User: The target is a BFN domain-containing protein from Actinomycetota: MIEMKIINVQEVLPTNVPVVILQEESGNRLLPIFIGRPEATAIGLSLANQDPPRPMTHDLLATIVELLGFKVERIEITELREKTFFADIYFRGPNGVEVVSSRPSDALAIAVRTGATIYADEGVMDQASYLAEEEDTLSETQIDDFRDFLDSVNPDDFA

The starting minibinder is: QMDPRFERLKAIVEKIERRDPDDDDDEVDEVIEMMIRYVRYFLRILEIGEEFVNDEEIKREVEEAKRGYREALERLERIRRRRRQ

Backbone model:
Amino acid sequence: MIEMKIINVQEVLPTNVPVVILQEESGNRLLPIFIGRPEATAIGLSLANQDPPRPMTHDLLATIVELLGFKVERIEITELREKTFFADIYFRGPNGVEVVSSRPSDALAIAVRTGATIYADEGVMDQASYLAEEEDTLSETQIDDFRDFLDSVNPDDFA
Amino acid sequence: QMDPRFERLKAIVEKIERRDPDDDDDEVDEVIEMMIRYVRYFLRILEIGEEFVNDEEIKREVEEAKRGYREALERLERIRRRRRQ
């Protein structure tokens, strides 16, 4: 298992399909996972330390977990099977650890809310990761600046 | 269906392509470099991630986006080479 961090959640133009990008804590491999918009919003709000207008499903899940006396210990992106990523969520409770299968998008949304450590299996990384080069990484600010540029520019200004 | 930003990106490439390559405009050259960097970034994500997408509508959108980004990148790199000569 390789320790990962979320470095970016963004929509990939022009598809507007959200992607979460994970990076090795002790390396330079990147793992892109396409996710749904509700999960991308949940992750994005949490990374920005913003409260949603009303409780999100993942907020409710974290609350219920806490009420039952469990803590989210870690999540693991465990396998890639038939083009689908799978994850496990590890809950530490009064009688030990319980494991629940989950979509990576939901597991990641829970991890950012709870501070749980994120892991990816070596086999998943071997199949679906790529090496980061200096040119392959853009900060969230740089991506936002590019989007703002495209929103504001008149193509005729370059004629 | 397609994000208007992508259409704007393509329109900018077309306008720059028609410019005099000897016009010595640093602002235009900065835009070309910025666009190459961002197009490469998005294209790599699409190329890596598409193999793990099961939704057929999303797959079609990804393929269309990849073709558009490949064309834009090729044109931008050609423009950059012409202007550096």

Where do they meet?

Model: All structures and binding effects here are predicted, not measured. Binder helix 1 lies along the target's F146 to F158 stretch. Helix 2 crosses target F146 and L138 and reaches the strand residues V19, I21 and F34. Helices 1 and 3 both touch the target loop at L13 and P14. Each candidate is compared with the reference, the best design so far.

User: Is D3Q with M34I tolerated without loss of affinity?

Model: Yes, predicted affinity is about unchanged. In the binder's opening loop, Q3 loses aspartate's hydrogen bond to target N16 and only grazes P14. On helix 2, the shorter I34 keeps target F146 but loses F149. These contacts seem dispensable, and the starting design remains the reference.

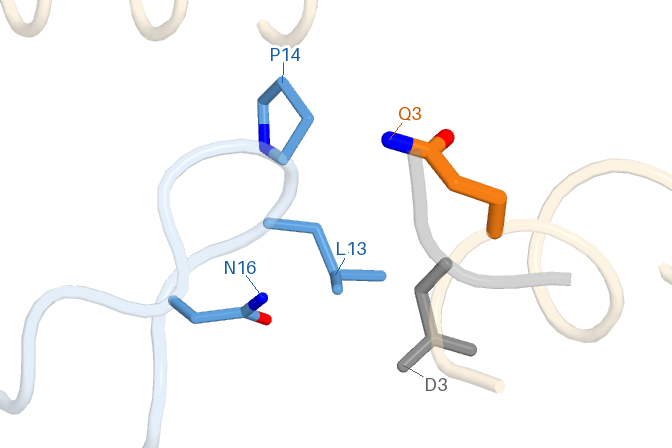
Binder D3Q near target L13, P14 and N16, with the old side chain gray, the new one orange and target residues blue. In every panel, a dashed line is a polar contact in that particular model; the description keeps to bonds found in a majority of the models.

User: Does A65M weaken binding?

Model: No, modelled binding looks unaffected. On helix 3, alanine touches only target P14, while methionine also reaches V12, L13, T15 and V17. Contacts with target F146 and F149 are lost elsewhere, perhaps offsetting that gain. The mutation is not kept.

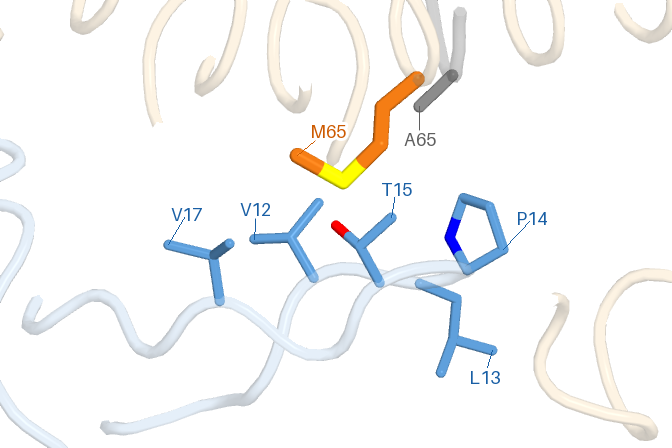
Binder A65M beside target V12, L13, P14, T15 and V17.

User: Where does R5Y with R8I stand relative to the reference?

Model: Level in predicted binding, so neither is kept. On helix 1, Y5 replaces the salt bridge to target D151 with a hydrogen bond. I8 rests against target L150 but cannot make arginine's hydrogen bonds to the L150 and V153 backbone.

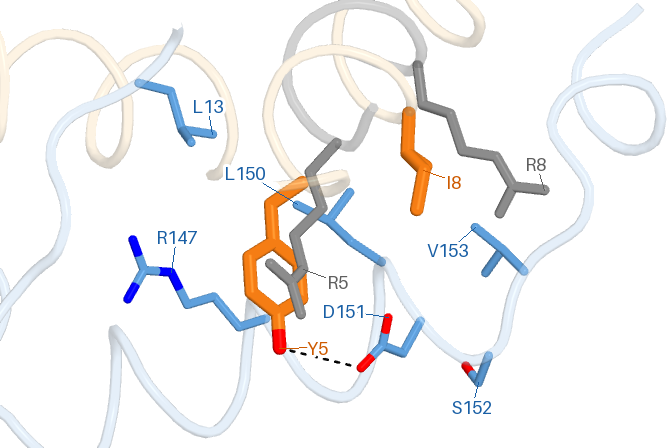
Binder R5Y and R8I near target R147, L150, D151 and V153.

User: Can the binder take D3V without losing affinity?

Model: Yes, computed affinity stays about the same. Valine gives up target P14 and N16 and finds no lasting contact, again suggesting that this side chain contributes little. The reference stands.

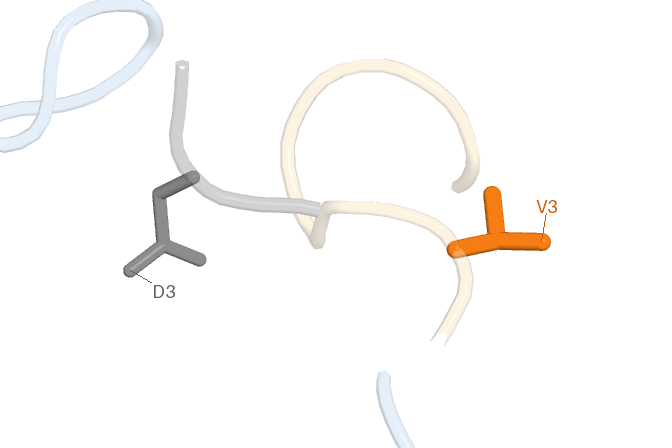
Binder D3V, with the old binder laid onto the new pose and no target residue close enough to draw.

User: Does Y69D weaken binding?

Model: Yes, predicted binding is far weaker, so Y69 stays. This helix 3 tyrosine lies against target L13 and P14 and hydrogen-bonds to the L13 backbone. The candidate cannot be placed reliably, but a short, charged aspartate probably cannot cover that nonpolar patch or reach the backbone.

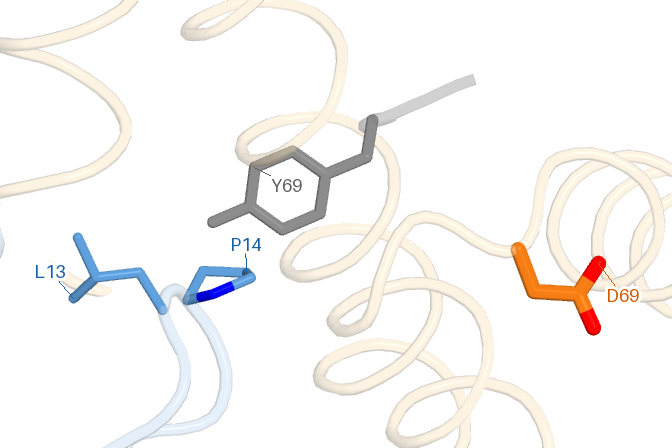
Binder Y69D laid onto the earlier design's pose, beside target L13 and P14.

User: How does I16Y with Y38N compare with the reference?

Model: It falls behind in predicted binding and is dropped. Y16 touches target F158, as isoleucine does. On helix 2, N38 keeps target L138 and F146 but loses both packing and a backbone hydrogen bond with Q142. A small amide may suit this greasy surface poorly, though the two mutations are not separated.

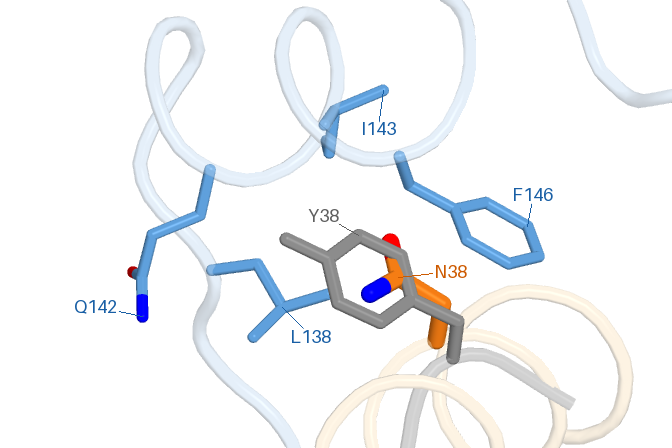
Binder Y38N among target L138, Q142, I143 and F146.

User: Is R5W with Y41E tolerated?

Model: No, predicted affinity falls sharply, and both are dropped. In the reference, binder R5 pairs with target D151, while binder Y41 hydrogen-bonds to target Q10 and touches D136, L138 and I143. No dependable pose emerges for the candidate. Glutamate near target D136 could be repelled, but the bulky tryptophan may also contribute.

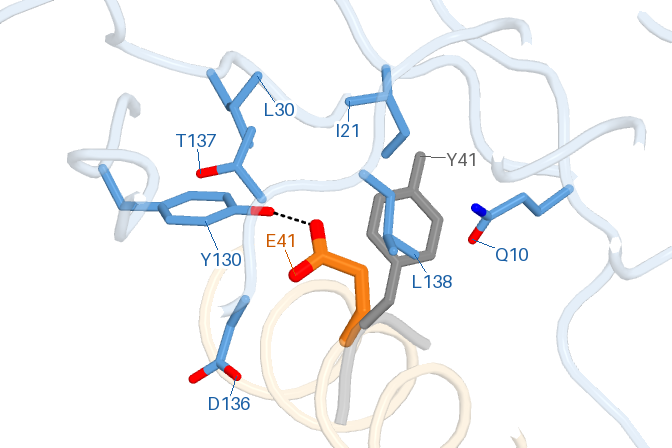
Binder Y41E with target Q10, D136 and L138.

User: Does Y41M with F52K weaken binding?

Model: Yes, in the predictions, so the reference holds. M41 keeps target L138 and I143 but loses D136 and the hydrogen bond to Q10. In the loop after helix 2, K52 still meets target L80, F85 and A128, but brings a charge to that nonpolar patch. Either change could explain the loss.

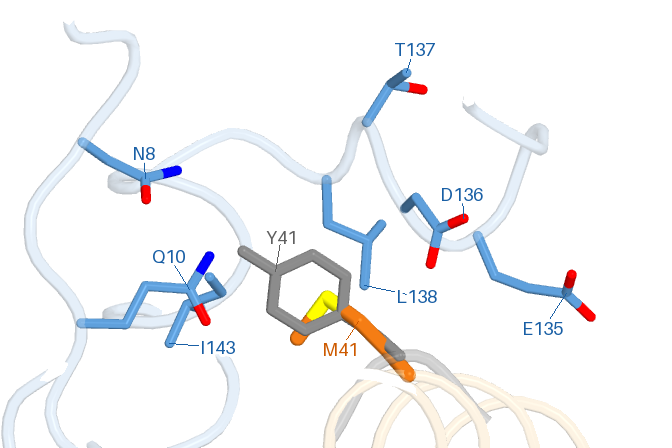
Binder Y41M near target Q10, D136, L138 and I143.

User: Where does Y38F with I48V stand?

Model: Ahead in predicted binding, making it the new reference. F38 loses the hydrogen bond to the target Q142 backbone but keeps tyrosine's packing and adds I143. The smaller V48 retains target P32 and Y130. The ring at binder position 38 seems sufficient without its hydroxyl, though neither mutation can be credited alone.

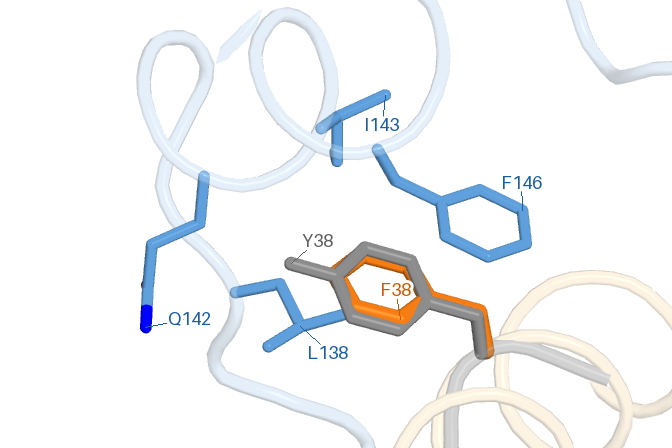
Binder Y38F among target L138, Q142, I143 and F146.

User: Is R5F with Y41H tolerated without loss of affinity?

Model: No, modelled affinity drops, and neither is kept. F5 touches target L13, P14 and L150, losing R147 and the D151 salt bridge. H41 still hydrogen-bonds to target Q10 and adds a bond to the E135 backbone, but loses D136 and I143. Lost polar pairing, the smaller ring at binder position 41, or both may be responsible.

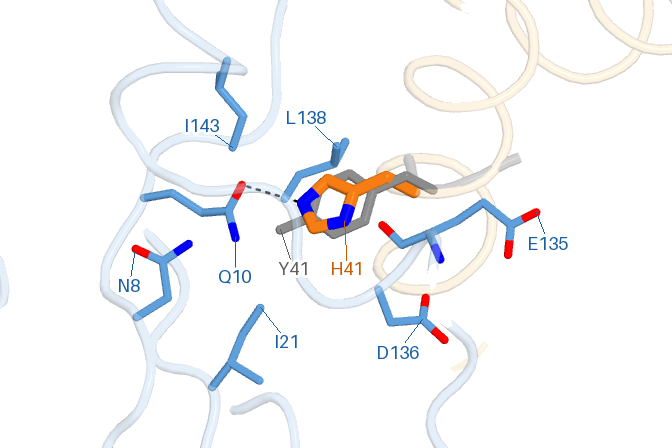
Binder Y41H near target Q10, E135, D136, L138 and I143.

User: Does I16V weaken binding?

Model: No, predicted binding looks unaffected. Valine still reaches target F158 from helix 1, so isoleucine's extra carbon appears unnecessary. The reference keeps I16.

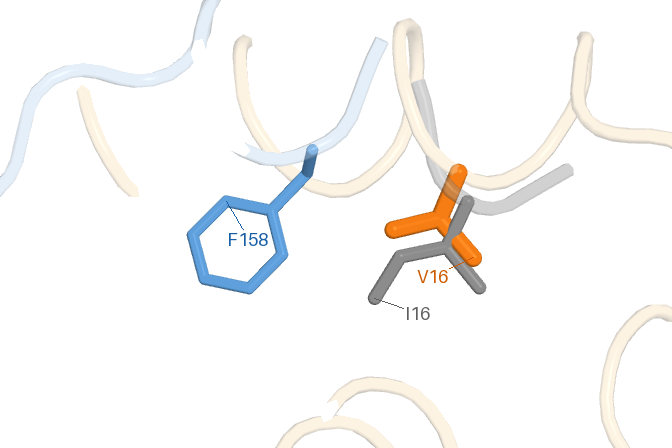
Binder I16V beside target F158.

User: How does D3N compare with the reference?

Model: It is level in computed binding and is not adopted. Like the reference's aspartate, asparagine touches target P14 and hydrogen-bonds to its backbone, though contact with L13 is lost. The negative charge appears optional.

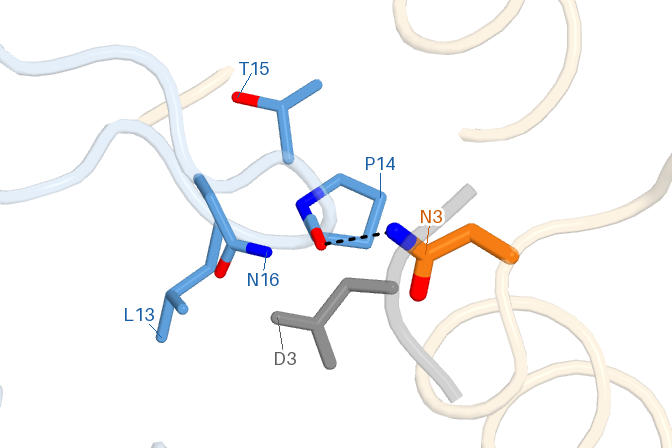
Binder D3N beside target L13, P14, T15 and N16.

User: Is R5Q with I12L tolerated?

Model: Yes, and predicted affinity even improves, so both are carried forward. Binder R5 pairs with target D151 but sits near the positive R147. Neutral Q5 hydrogen-bonds to both, plausibly relieving repulsion. Further along helix 1, L12 keeps target V153, P155 and F158 and adds F149. The gain could come from either mutation or both.

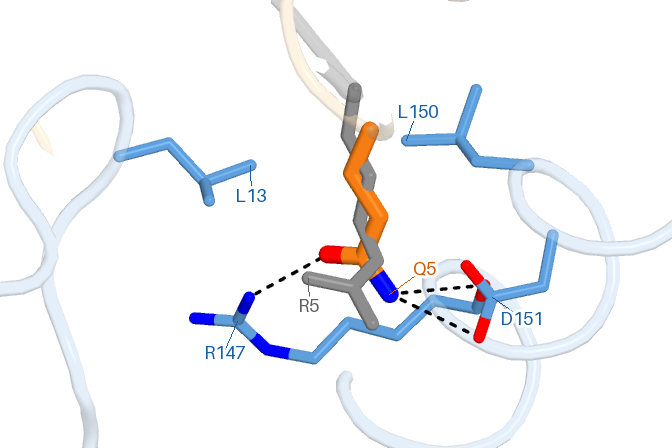
Binder R5Q among target L13, R147, L150 and D151.

User: Does F6W weaken binding?

Model: No, it strengthens predicted binding and joins the reference. Both rings lie against target L13 and P14 from helix 1, so the contacts alone do not explain the gain. The larger indole may cover that loop more fully.

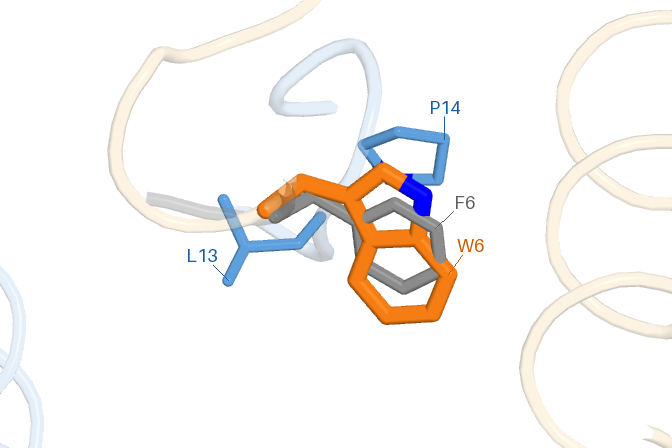
Binder F6W against target L13 and P14.

User: Where does Q5L stand relative to the reference?

Model: Behind in predicted binding, so Q5 stays. Leucine still touches target L13, L150 and D151, but loses contact with R147 and the hydrogen bonds to R147 and D151. As the only mutation in this candidate, it suggests that those polar interactions matter.

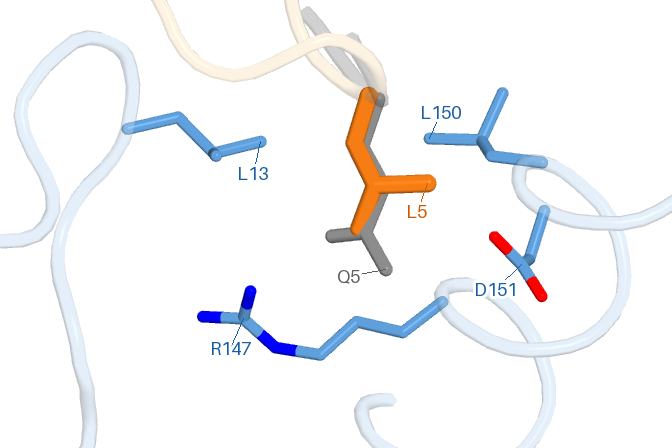
Binder Q5L among target L13, R147, L150 and D151.

User: Which design is best overall?

Model: The one carrying R5Q, F6W, I12L, Y38F and I48V, which has a confidently modelled interface and is predicted to bind far better than the start: QMDPQWERLKALVEKIERRDPDDDDDEVDEVIEMMIRFVRYFLRILEVGEEFVNDEEIKREVEEAKRGYREALERLERIRRRRRQ

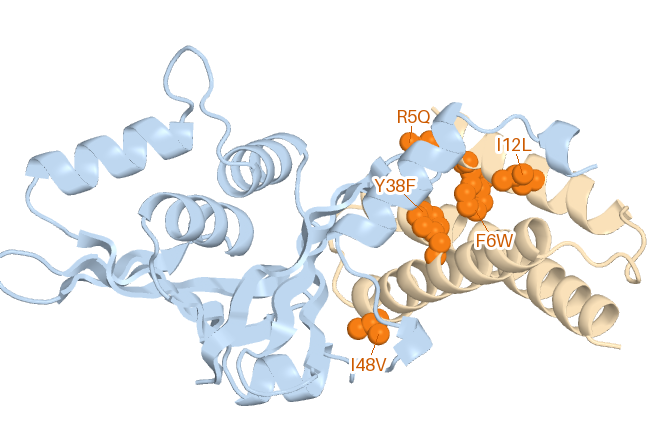
The final complex, with the target pale blue, the binder pale orange and side chains that differ from the start as orange spheres.

User: What does this target want from a binder?

Model: The predictions favor aromatic cover for the target's L13 and P14 loop, from binder W6 and Y69, each supported by a single mutation. At binder position 5, they favor a neutral side chain that hydrogen-bonds to target R147 and D151.

With less certainty, since the mutations come in pairs, they favor binder F38 against target F146, binder L12 between target F149 and F158, and a small nonpolar residue at binder position 48 against target P32 and Y130. The same caution applies to keeping binder Y41 by target L138 and I143, and binder F52 by target L80 and F85.

Binder position 3 accepts varied side chains, and neither trimming I16 nor enlarging A65 brings a predicted gain. The predictions argue against aspartate at binder position 69 and leucine at 5 and, more tentatively, against a small polar residue at 38, a charge at 52, or replacing Y41.